# Tuning a nanobody against a bacterial acetyltransferase

The target was a bacterial GCN5-related N-acetyltransferase.

Target sequence: MIEIKEITAEETYPLRHKVMYPNHPFEYIKLPKDQEGTHFAVVKKAKNVTVVSLFFENDSAQFRKLATLESEQGQGHASKLLDFIITYAKKNNAKKLWCNARANKTSYYKKFGLEVSRPKIG

Starting nanobody, numbered sequentially along the chain: EVQLLESGGGLVQPGGSLRLSCAASGRDIEFFRMAWFRQAPGKERELVSEIRIPSTTNYADSVKGRFTISRDNSKNTLYLQMNSLKPEDTAVYYCNARGPGRGGKIDYWGQGTLVTVSS

Structure prediction before any mutation:
């Protein structure tokens, strides 16, 4: 059974580390405002397989750290989670939902109607 | 804006039961972390139970097995079923909704409903 659950910031950290920054110190994956954020997971067989973190400021919401366990990629989990957070942001009066994205992800996010910002590549 | 109105408090004997309700308006509680807190005279407000999106629940150790939190999204209402009540459960019980607000997370609170457990 697959479902979406609100989780704590700390519960996102294993996937942030494993998927996004496996060769960095664990402290690298944390965000300064994690305790103010709202975090969600796609849960499959009691295991978090995709996570995302959502941050509201003024009339906007930003999502960050969307990460899917490698063995679960290509199964539509991230798309399901994106659809959920779009609804969640609208129900919480956000006028836009945006993210920073690398160039290879921009068209993917735009097909969901998301506003995209490209971070500088370091 | 979320408005929260608690009801169902009252006087009950030890071992008895009460069901608290919290009617919400303004926004859908489906998309909030909802909770019950309580404050006994002379004590700080403490978390009794919470329900995260969509249905993950947590309970204070002192009420586990006796209290059940639930919500009915179609009625926009949060509930607390309190069984096997003890005198130490005497407190004002507050409904709480936590969600995104301007500049971060914000809490909305009801005015409270008094529960008195006494012979």

All structures and outcomes described here are computational predictions, and none has been checked by experiment.

## CDR3 and CDR2 against the target's strands

The first variant combined P100->L and G101->M in CDR3, and its predicted binding was weaker than that of the starting design, which remained the template. P100 had rested against the target's F56, Y88 and N92, while G101 grazed F56. The variant could not be placed reliably on the target, so crowding by the larger side chains is only a guess.

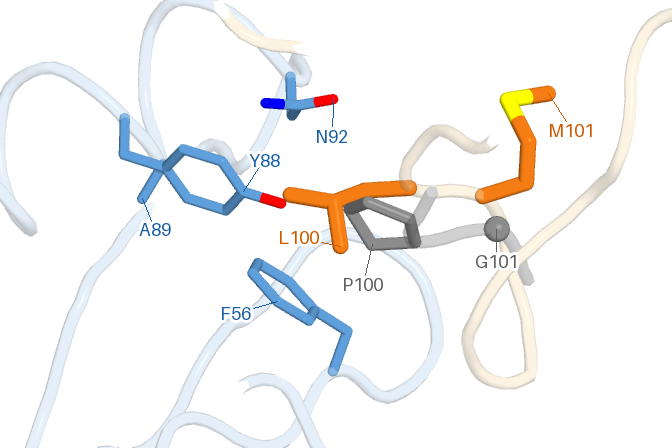
P100->L and G101->M near target F56, Y88, A89 and N92, with old side chains in gray, new ones in orange and target residues in blue. Only one of the repeated predictions is pictured each time, with dashes for its possible hydrogen bonds; the text counts only contacts that most of the models share.

Pairing P54->M in CDR2 with K105->Q in CDR3 made a far poorer predicted binder. P54 had touched the target's K5, and K105 had lain along target E36 and T38 while hydrogen bonding to the backbone of G37. A rigid ring and a positive charge disappeared together, and no dependable complex emerged to show which mattered.

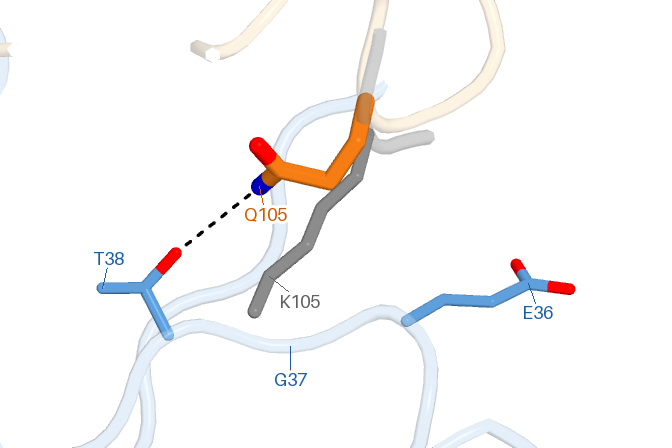
K105->Q beside target E36, G37 and T38.

A variant with P54->A and the CDR3 mutation G103->V scored below the template. Alanine kept the contact with target K5, but valine found no lasting partner where glycine had brushed target E36 and F56. The nanobody's R33 gained a salt bridge to target E6, while the hydrogen bonds from R27 to target N92 and from K105 to target G37 were lost. Such scattered changes suggest that the nanobody had shifted on the surface.

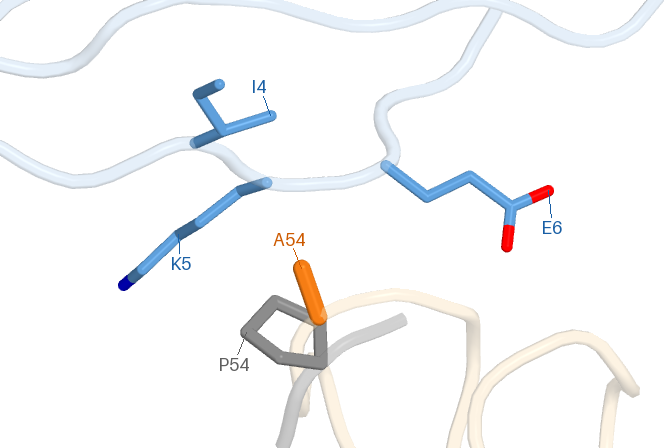
P54->A beside target I4, K5 and E6.

Together, G104->I and K105->R were expected to reduce affinity. G104 had only skimmed the target's F56, and arginine preserved the charge that K105 carried near target E36, G37 and T38. The CDR3 loop may have had trouble accommodating the extra bulk, though the modelled complex was too uncertain to confirm this.

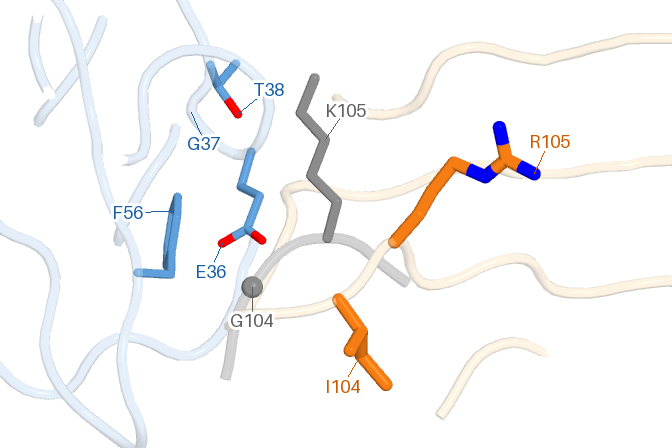
G104->I and K105->R with target E36, G37, T38 and F56.

With I53->G alone, in CDR2, predicted binding was much weaker. I53 had formed a backbone-to-backbone hydrogen bond with target E6 and pressed its side chain against the aromatic rings of target F40 and Y88. The glycine variant had no convincing binding mode. Removing the side chain probably gave up hydrophobic packing and loosened the backbone that paired with E6.

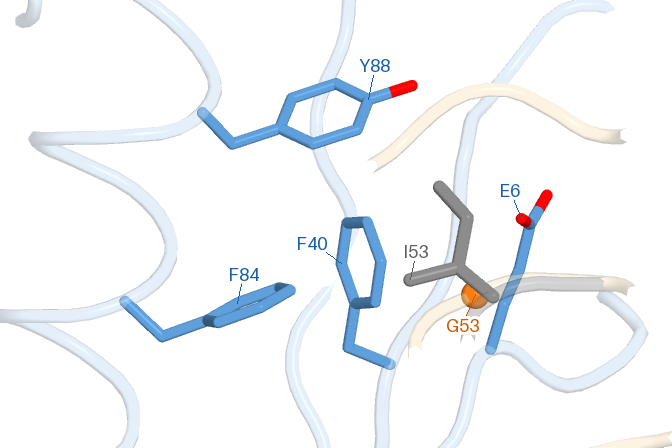
I53->G with target E6, F40, F84 and Y88.

## CDR1 beside the target's N92

The CDR1 mutation F32->I produced a far better predicted binder, which became the template. F32 had made only glancing contact with target N92, and isoleucine made no consistent contact at all. However, the backbone of neighboring F31 gained a hydrogen bond to N92, and P54 moved from target K5 to I4. The benefit therefore seems indirect, perhaps because the smaller side chain let CDR1 settle against the target's helix.

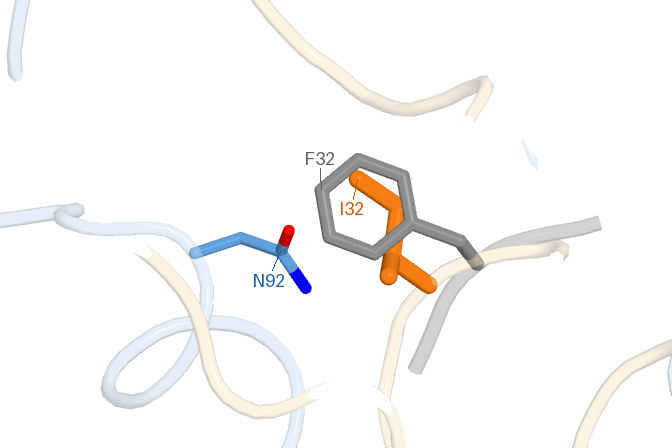
F32->I near target N92.

## The aromatic patch and its charged rim

On this template, R52->N in CDR2 plus P100->V gave much weaker predicted binding. R52 had been just within reach of target E6, and asparagine had no steady partner. Valine retained proline's contacts with target F56 and N92 but lost Y88. That loss is a plausible cause, although neither mutation was tried alone.

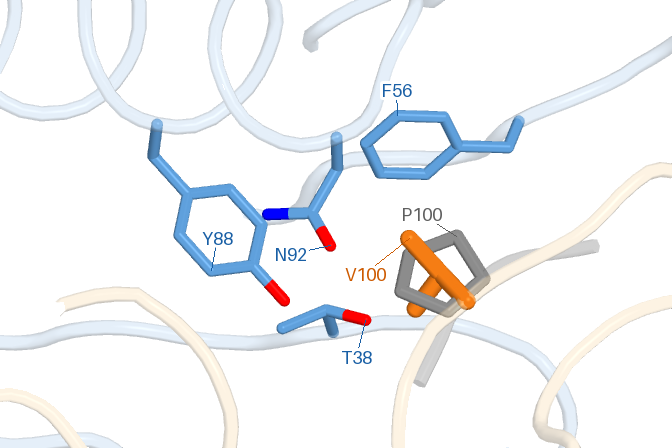
P100->V with target T38, F56, Y88 and N92.

The variant carrying D28->G in CDR1 and I53->T scored far below the template. Glycine erased the salt bridge between D28 and the target's K91. Threonine kept the backbone bond to target E6, but touched F84 in place of F40 and Y88. Either the missing charge pair or a polar hydroxyl among aromatic rings could have been costly.

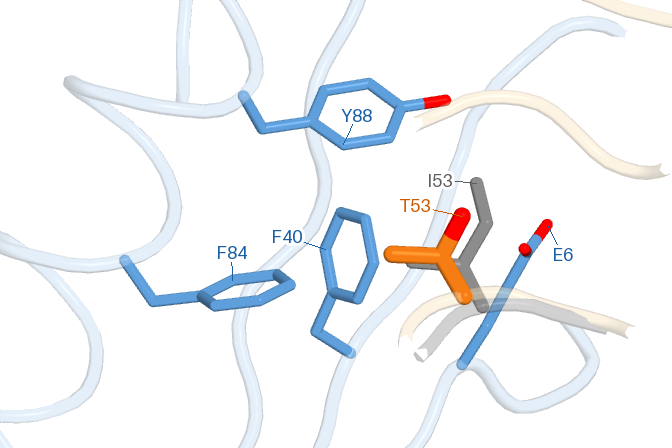
I53->T with target E6, F40, F84 and Y88.

Combining R27->E in CDR1 with K105->M was expected to reduce affinity sharply. In the template, R27 hydrogen bonded to target N92, and K105 formed a salt bridge with target E6 alongside its contacts with G37 and T38. The variant's position on the target was unresolved. Removing two positive charges and adding a negative one may have been a poor match for a site with several acidic residues.

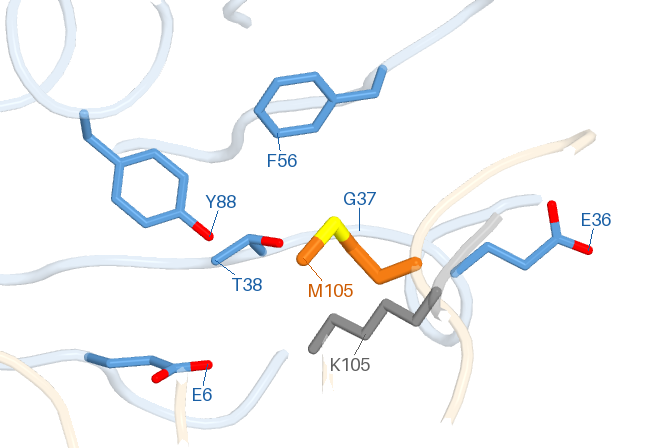
K105->M with target E6, E36, G37, T38, F56 and Y88.

Introducing two tyrosines, F31->Y and P100->Y, also made a far poorer predicted binder. Y31 reproduced the phenylalanine's contacts with target T87, Y88 and K91, and its backbone bond to N92. Y100 stayed against target F56 and Y88 and hydrogen bonded to T38, but no longer touched N92.

Elsewhere, R52 replaced K105 as the salt bridge partner of target E6, I53 reached target F84, and R102 paired its backbone with that of target N58. These gains evidently did not compensate. Since position 31 kept its contacts, suspicion fell mainly on position 100.

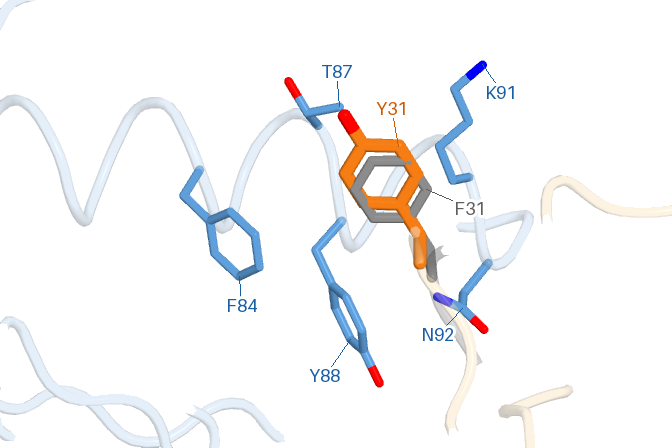
F31->Y with target F84, T87, Y88, K91 and N92.

By itself, P100->S scored far below the template. Serine still touched target F56 and Y88 and added hydrogen bonds to T38 and Y88, while R102 came to rest on target N58. The contact between position 100 and target N92 was gone, but valine had kept that contact in a variant that also fared poorly. A more consistent inference is that proline's ring both fitted the aromatic patch and held CDR3 in shape, which extra hydrogen bonds could not replace.

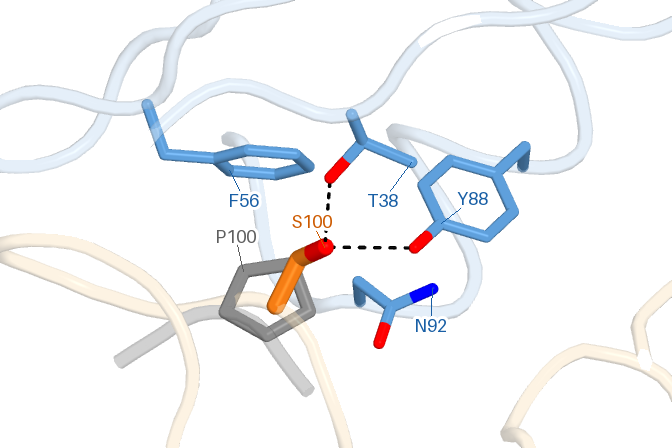
P100->S with target T38, F56, Y88 and N92.

## The target's helix and the loop around N58

When F31->Y was paired with G103->S, predicted binding was stronger, and both mutations entered the template. Y31 again preserved the contacts with target T87, Y88, K91 and N92. Where G103 had lacked a stable partner, serine hydrogen bonded to target E57, and neighboring R102 gained packing and a backbone-to-backbone hydrogen bond with target N58.

The new contacts point toward the small polar serine, although no variant isolated it. This result also showed that Y31 could be tolerated, supporting the idea that P100->Y had been the liability in the double tyrosine variant.

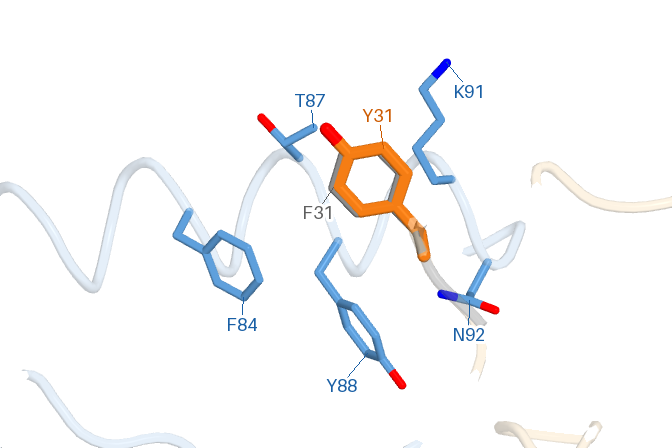
F31->Y alongside target F84, T87, Y88, K91 and N92.

## CDR2 and the flanks of CDR3

Two conservative mutations, R52->K and I53->V, were together expected to enhance affinity, and both were carried forward. R52 had only brushed target E6 and T8, and lysine made no persistent contact. Valine kept the backbone bond to E6 and nestled against target F40, F84 and Y88, whereas isoleucine in the preceding template had reached F84 and Y88. D28 also gained packing against target K91.

Unlike glycine or threonine, valine is both branched and fully nonpolar, which may explain its fit. The share owed to K52 remained unknown.

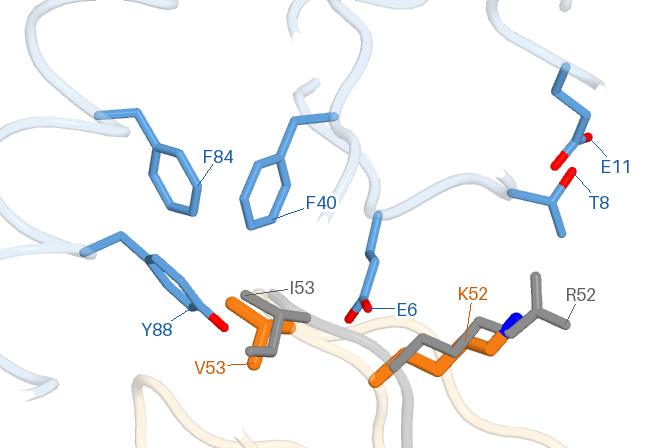
R52->K and I53->V with target E6, T8, E11, F40, F84 and Y88.

In CDR3, G99->A left predicted binding essentially unchanged, so the template kept its glycine. G99 had no regular contact with the target, and the added methyl group only just reached target N92. D28 lost its packing against target K91, with little apparent net effect.

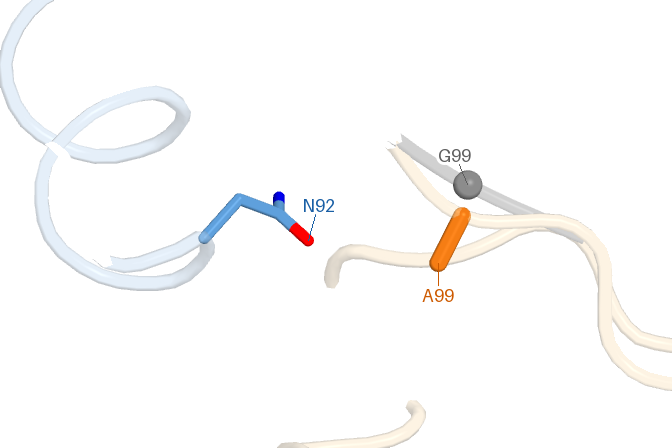
G99->A near target N92.

The combination of P54->A and K105->L scored about level with the template and was not adopted. Proline had leaned on target I4 and F84, whereas alanine merely grazed I4, K5 and E6. Leucine gave up lysine's salt bridge to target E6 and its contact with T38, lying against E36 instead.

Meanwhile, K52 and V53 closed in on target E6, and V53 exchanged its backbone-to-backbone bond for another hydrogen bond to that residue. D28 lost its packing on target K91. The rearrangement around E6 may have offset the losses.

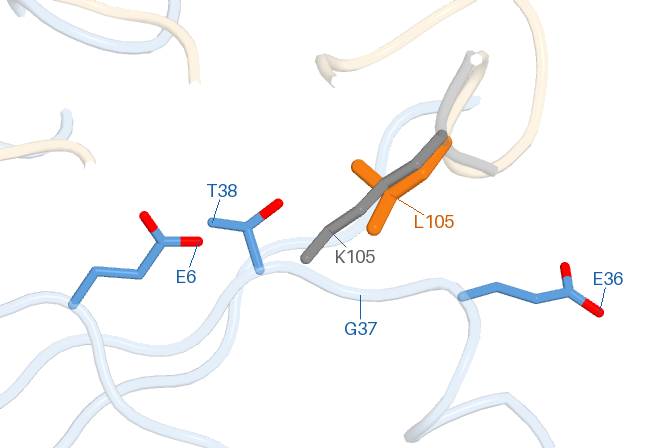
K105->L with target E6, E36, G37 and T38.

## The whole interface

The best design carried F31->Y, F32->I, R52->K, I53->V and G103->S. It was a far better predicted binder than the starting nanobody, and its interface was modelled with confidence.

Final sequence: EVQLLESGGGLVQPGGSLRLSCAASGRDIEYIRMAWFRQAPGKERELVSEIKVPSTTNYADSVKGRFTISRDNSKNTLYLQMNSLKPEDTAVYYCNARGPGRSGKIDYWGQGTLVTVSS

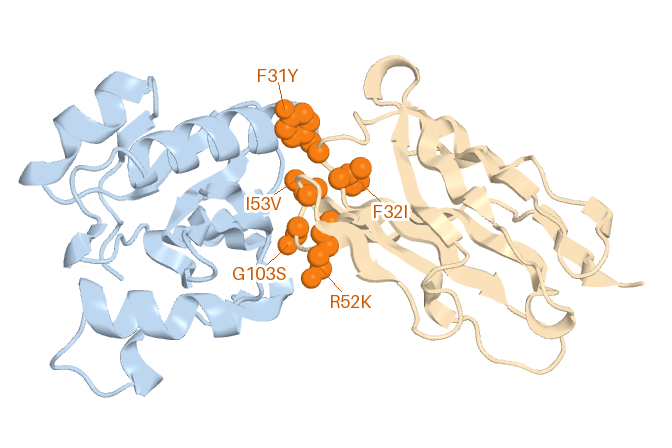
The final complex, with the target in pale blue, the nanobody in pale orange and side chains that differ from the start as orange spheres.

The predictions favored a compact hydrophobic center around the target's Y88. On the nanobody, this meant an aromatic ring at position 31 against the helix, proline at 100 against target F56, Y88 and N92, and a branched nonpolar residue at 53 with its backbone bonded to target E6. At position 32, isoleucine was much preferred to phenylalanine, despite making no steady contact itself.

Around that center, the favored design placed polar partners: R27 at target N92, D28 at target K91, S103 at target E57, and R102 at target N58 with a salt bridge to D59. K105 paired with target E6, although leucine was tolerated there alongside A54.

The predictions argued most directly against replacing P100 or stripping the side chain from position 53. Less certainly, because these mutations came in pairs, they disfavored bulky replacements for the CDR3 glycines and the loss or reversal of charge at positions 27 and 28.